# Designing a minibinder against a DNA repair methyltransferase

The target was methylated-DNA--protein-cysteine methyltransferase from Gammaproteobacteria.

Target sequence: MSEAAQQFYAVIQGIPEGRLCSYGDIARLAGLPGQARRVGKLLSQTPSDTKLPWFRVINAQGKISFPIGSDGYQRQLDALIQEGSADVSGKIYWRQRRWP

Starting binder sequence: SDEDLAAVSRELFRIAEREFPGFSRIMSREEADNAFAIFQSIMADEVARGGDAREYVEEWVAENREFIQVVIDEARKARQ

Predicted complex (target, then binder):
Amino acid sequence: MSEAAQQFYAVIQGIPEGRLCSYGDIARLAGLPGQARRVGKLLSQTPSDTKLPWFRVINAQGKISFPIGSDGYQRQLDALIQEGSADVSGKIYWRQRRWP
Amino acid sequence: SDEDLAAVSRELFRIAEREFPGFSRIMSREEADNAFAIFQSIMADEVARGGDAREYVEEWVAENREFIQVVIDEARKARQ
């Protein structure tokens, strides 16, 4: 595993329950600003049954990256609803929960 | 924006077909959008900040050929 991937994992693992980051936030917090695409690659290759809180990472517009109606969208939304970061209507409380 | 995301989606599908001939016979537009959703969203954010969709997609495809091939192989197996 590359040094950058270890740094991204550490930042993602550190997102507190009920808090959110963008892909760019992860890159900046890891000391690698401008590398949001590498964060996306890491998360796309991470198994869905992982303990990593991948669902706390969303895009810079405060939205889930997966298309509405897809399995990926629903799995992430359900996880966010369970943590109180989204409601059943699909509203994500991005401004209120953006970490740190 | 939705317009930026749509532009990225179109360019990704077009360039993937160019670089992996037969891609569109293995992957529908909807399947590709789901498989590459995270990357498309990130590139759309970059386009929103003044970048060019084609340039970002060209760069990403070139840097991620192995990953894209894995996605294609999984989709091909699913069609058996």
């Amino acid at each position: 595993m590359s040094e950058a991937a270890q740094q991204f994992y550490a930042v993602i693992q550190g997102i507190p329950e009920g808090r959110l980051c963008s892909y760019g936030d992860i890159a900046r917090l890891a000391g690698l600003p401008g590398q949001a695409r590498r964060v996306g690659k890491l998360l796309s290759q991470t198994p869905s049954d992982t303990k990593l809180p991948w669902f706390r990472v969303i895009n810079a517009q405060g939205k889930i990256s997966f298309p509405i109606g897809s399995d990926g969208y629903q799995r992430q939304l359900d996880a966010l609803i369970q943590e109180g970061s989204a409601d059943v209507s699909g509203k994500i409380y991005w401004r209120q929960r953006r970490w740190p | 924006s939705d317009e930026d995301l749509a532009a990225v989606s179109r360019e990704l599908f077009r360039i993937a077909e160019r670089e992996f001939p037969g891609f569109s016979r293995i992957m529908s537009r909807e399947e590709a959008d789901n498989a590459f959703a995270i990357f498309q969203s990130i590139m759309a954010d970059e386009v929103a900040r003044g970048g060019d969709a084609r340039e970002y997609v060209e760069e990403w495809v070139a840097e991620n050929r192995e990953f894209i091939q894995v996605v294609i192989d999984e989709a091909r197996k699913a069609r058996q």

All structures and outcomes here were predicted by computation, and none was measured in an experiment.

## The central helix and the scaffold behind it

The first design, A37D in binder helix 2, was expected to reduce affinity. A37 had rested against the target's F66, whereas the aspartate variant could not be placed reliably. A methyl group suits an aromatic surface, and a carboxylate there probably gave up water without gaining a partner.

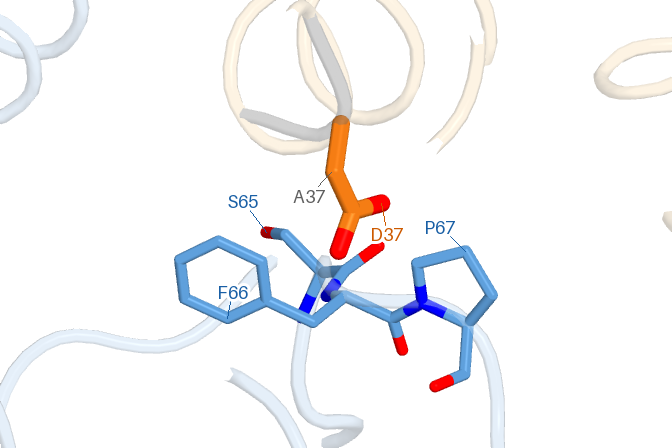
A37D overlaid on the parent's pose near target S65, F66 and P67, with the old side chain gray, the new one orange and target residues blue. Dashes in these pictures mark polar contacts in a single prediction; a bond that most other predictions lack is treated as absent in the text.

With R10A, in helix 1, predicted affinity increased greatly, and this design became the parent. Neither side chain made a lasting contact with the target, and binder F67 lost its packing against target Q45, so the contacts did not explain the gain. An indirect effect on the binder's fold was one possibility.

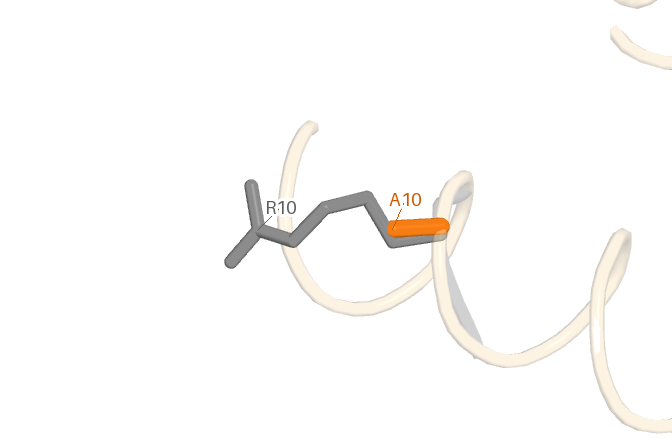
R10A, with no target residue near enough to be drawn.

S41T, in helix 2, strongly underperformed in silico. The serine had hydrogen-bonded to target N59 and S65 while fitting against S65, and the variant had no dependable binding pose. Threonine keeps the hydroxyl but adds a methyl branch, which may have crowded this polar site.

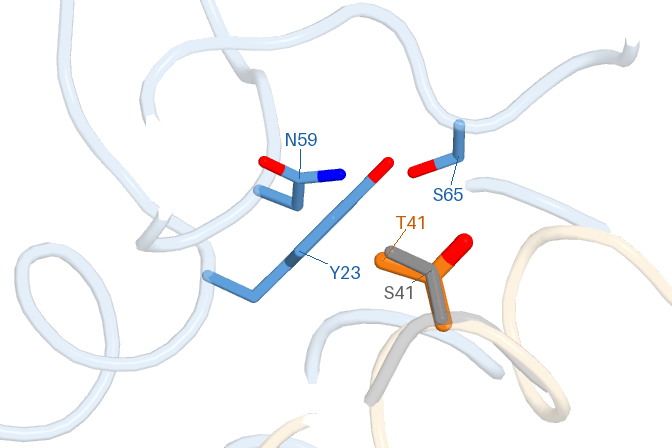
S41T overlaid on the parent's pose, with target Y23, N59 and S65.

Predicted binding was sharply reduced by N34D, earlier in the same helix. N34 had hydrogen-bonded to target S70 in the starting design, but in the parent it only grazed F66, P67 and S70. Aspartate grazed the same residues, and the binder shifted on the target. A negative charge may have been unwelcome beside this partly nonpolar loop.

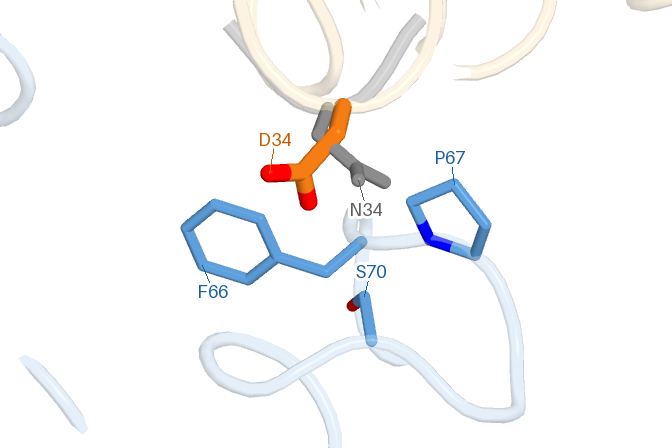
N34D beside target F66, P67 and S70.

## The target surface from G40 to Q45

F67L, in binder helix 3, was expected to hurt considerably. The phenyl ring had lain against target S44, and with leucine no convincing complex emerged. Hydrophobicity alone seemed insufficient, perhaps because leucine lacks the ring's reach and flat face.

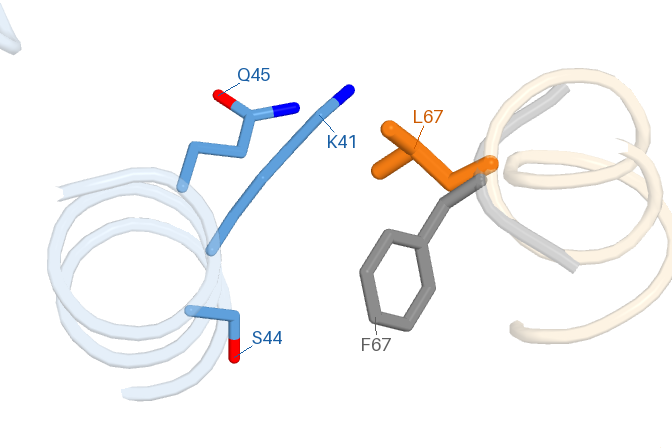
F67L overlaid on the parent's pose, with target K41, S44 and Q45.

F39Q, in helix 2, improved predicted binding and was carried forward with R10A. Phenylalanine had covered target G40, K41 and S44, whereas glutamine hydrogen-bonded to S44. Binder N64 also gained a hydrogen bond to target K41, and binder F67 regained its contact with target Q45. An amide probably matched this polar patch better than a bulky ring.

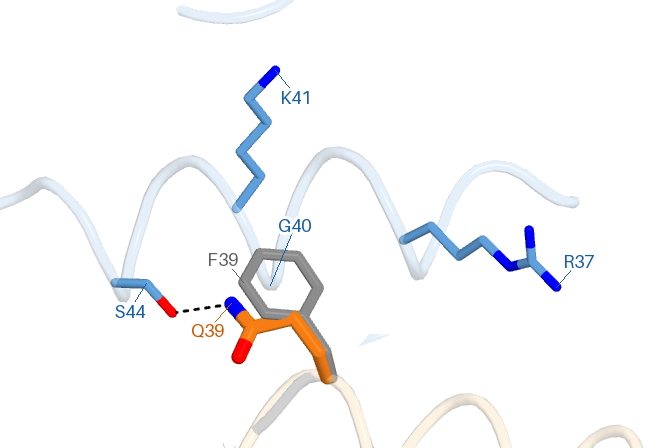
F39Q with target R37, G40, K41 and S44.

Next door, I38V caused a large decrease in predicted affinity. Isoleucine had nestled against target Y23, G40 and F66, and the valine variant found no reliable placement. Valine is just one carbon smaller, so the full length of isoleucine was likely needed to fill the space by these aromatic residues.

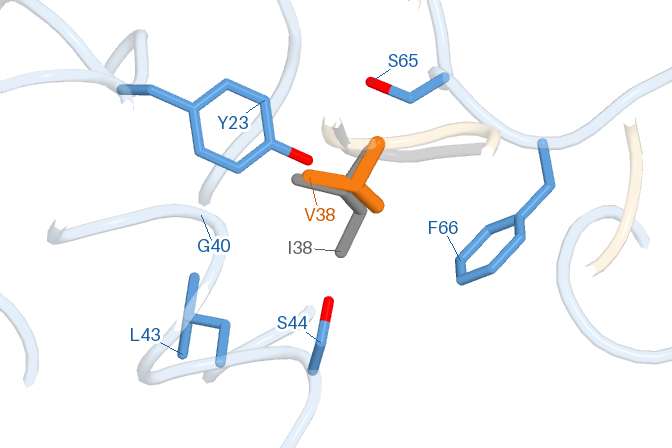
I38V among target Y23, G40, L43, S44, S65 and F66.

N64Q, in helix 3, left predicted binding essentially unchanged and was not kept. The hydrogen bond to target K41 gave way to packing against that lysine, while binder E63 gained a salt bridge to target R37. The loss and the gains may have cancelled.

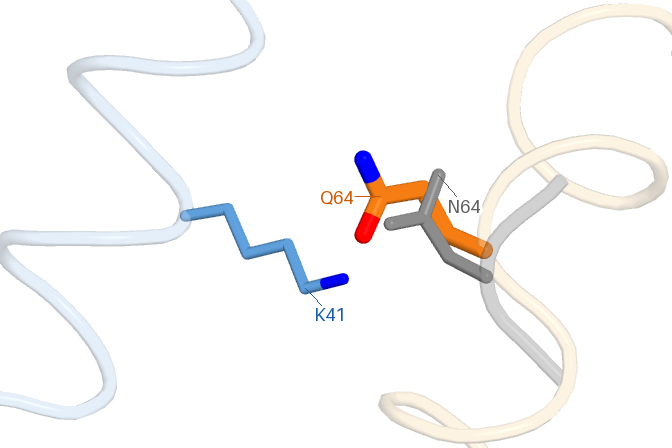
N64Q beside target K41.

## The target's N59 to S70 region and R37

S41G was expected to reduce affinity markedly. Glycine only brushed target N59 and S65, giving up the serine's hydrogen bonds, and binder N64 and F67 lost their contacts with target K41 and Q45, respectively. Binder A37 and I38 gained packing on target S65 and L43, and binder D45 hydrogen-bonded to the backbone of target A60, but these apparently did not compensate. Glycine may also have loosened the helix.

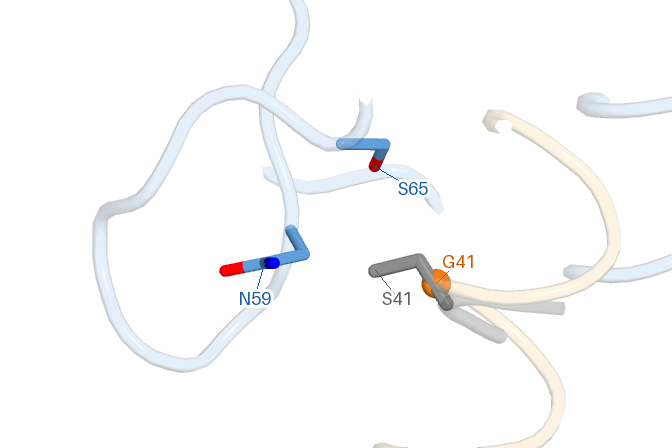
S41G with target N59 and S65.

E46D, in helix 2, underperformed by a wide margin in silico. The salt bridge to target R37 survived, and binder Y56 gained packing against that arginine, so the contacts offered no clear explanation. The shorter acid may have formed the bridge with poorer geometry.

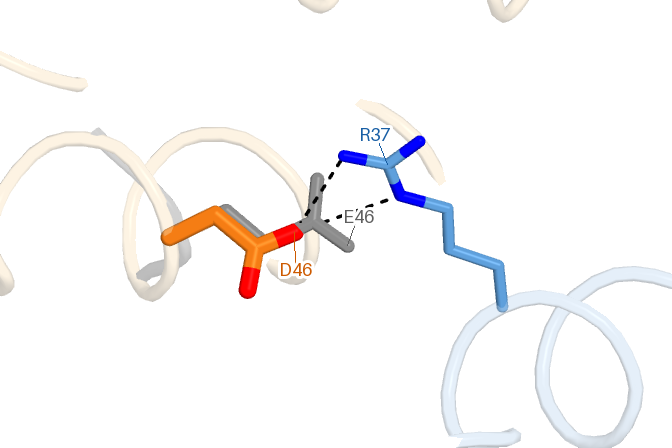
E46D beside target R37.

When S41T was tried on the parent that now carried F39Q, predicted affinity again decreased steeply. The serine's hydrogen bonds to target N59 and S65 gave way to an uncertain pose. Together with the glycine result, this suggested a site that needed a hydroxyl and had little spare room.

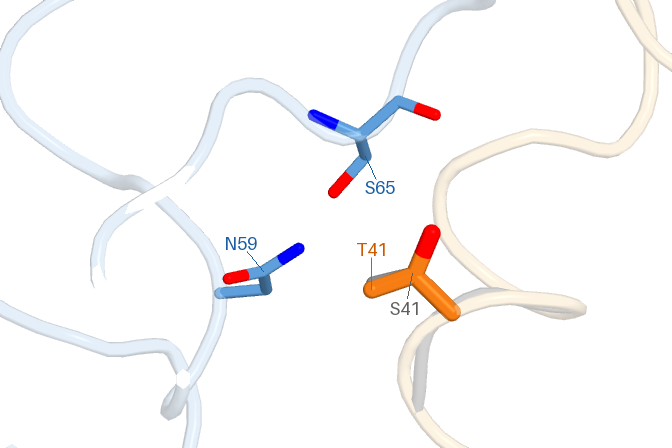
S41T overlaid on the parent's pose, with target N59 and S65.

E59W, in helix 3, was expected to hurt severely. Glutamate had formed a salt bridge with target R37, and the tryptophan variant could not be positioned with confidence. An indole can stack on arginine, but here it was apparently no substitute for the opposite charge.

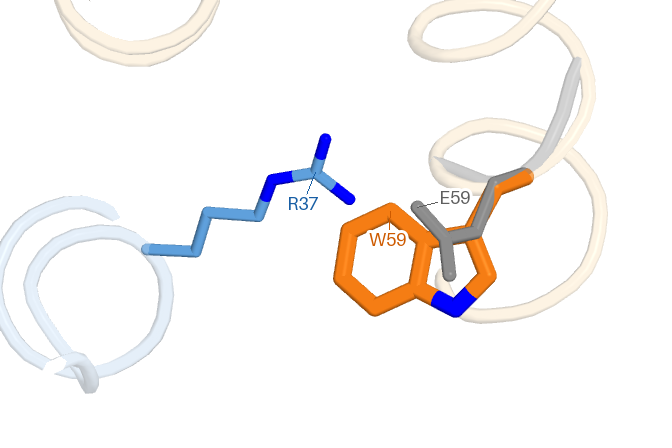
E59W overlaid on the parent's pose beside target R37.

N34D, repeated on the F39Q parent, reduced predicted binding, though less than before. Asparagine had made only glancing contact with target F66, P67 and S70, while aspartate hydrogen-bonded to S70. That bond may not have repaid the cost of partly shielding a charge from water.

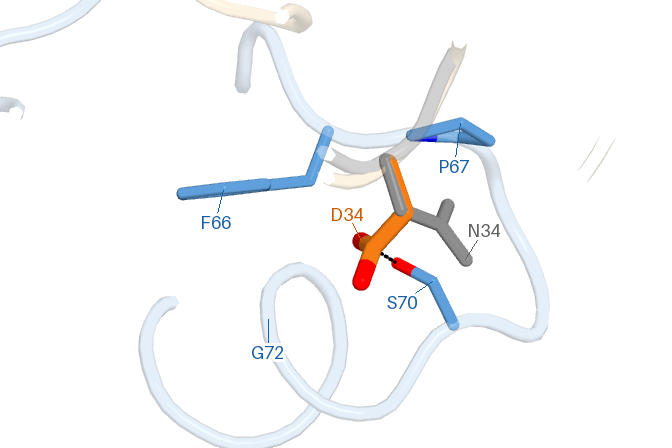
N34D with target F66, P67, S70 and G72.

Predicted affinity decreased greatly with E46Q. Glutamine preserved the length of glutamate but removed the charge behind its salt bridge to target R37, and no trustworthy pose resulted. Read alongside E46D, this implied that both charge and reach mattered.

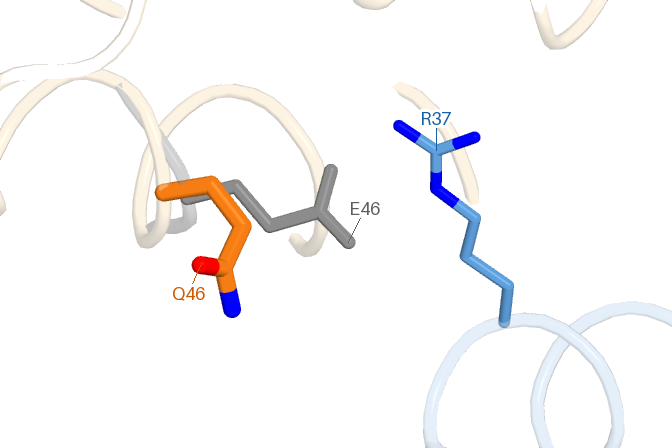
E46Q overlaid on the parent's pose beside target R37.

Y56V, in helix 3, outperformed the parent in silico and was kept. Tyrosine and valine alike only skimmed target R37, leaving the gain unexplained by direct contacts. A smaller side chain might have eased packing within the binder or around the arginine.

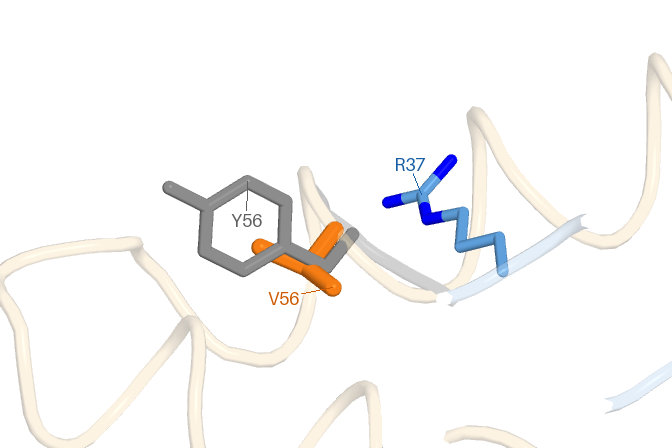
Y56V near target R37.

On this new parent, E59R was expected to reduce affinity substantially. The salt bridge to target R37 was replaced by a positive charge close to that arginine, which probably repelled it. As with tryptophan, the result pointed to a need for an acid at this position.

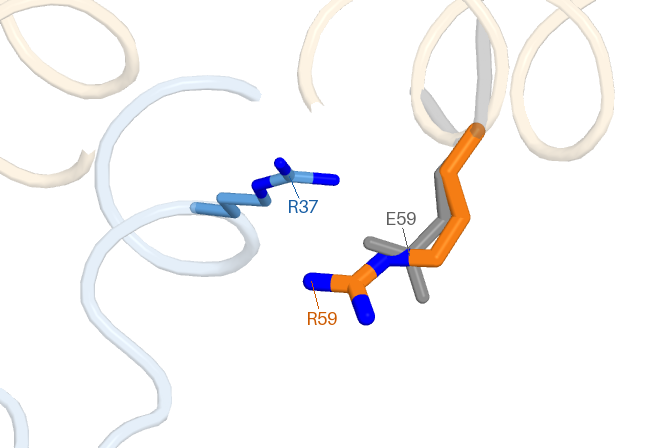
E59R beside target R37.

## The interface as a whole

The best design combined R10A, F39Q and Y56V, and it far outperformed the start in silico, with a confidently predicted interface.

Final binder sequence: SDEDLAAVSAELFRIAEREFPGFSRIMSREEADNAFAIQQSIMADEVARGGDAREVVEEWVAENREFIQVVIDEARKARQ

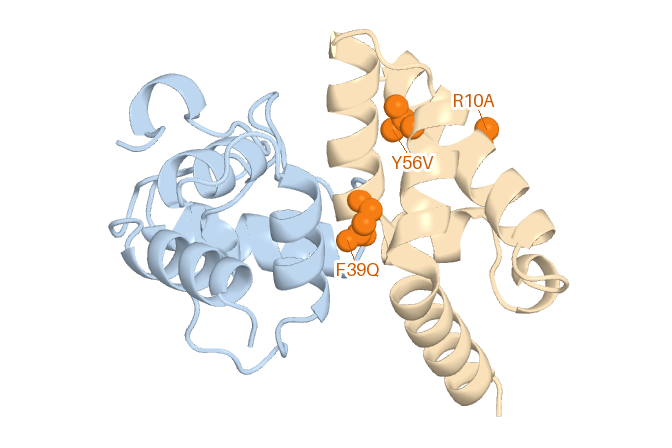
The final complex, with the target pale blue, the binder pale orange and the side chains that differ from the start as orange spheres.

The predictions favored a binder whose helix 2 supplied a closely fitted nonpolar center: small A37 against target F66, I38 against Y23, G40 and F66, and I42 against Y23, A36 and R37. Beside it they favored polar side chains, with binder S41 bonding to target N59 and S65, and binder Q39 to target S44. Target R37 was best served by glutamates at binder positions 46 and 59. Helix 3 also supplied an aromatic F67 against target S44 and Q45, and an amide at position 64 for target K41, where either length was tolerated. Binder D45 and W60 lay against target A60 and R37, respectively, but like I42 they were never varied.

At binder positions 10 and 56, which had little or no target contact, the predictions preferred alanine and valine to the larger originals. They disfavored aspartate at 34 or 37, smaller hydrophobic residues at 38 or 67, branching or loss of the side chain at 41, a shorter or neutral residue at 46, and a bulky aromatic or positive charge at 59.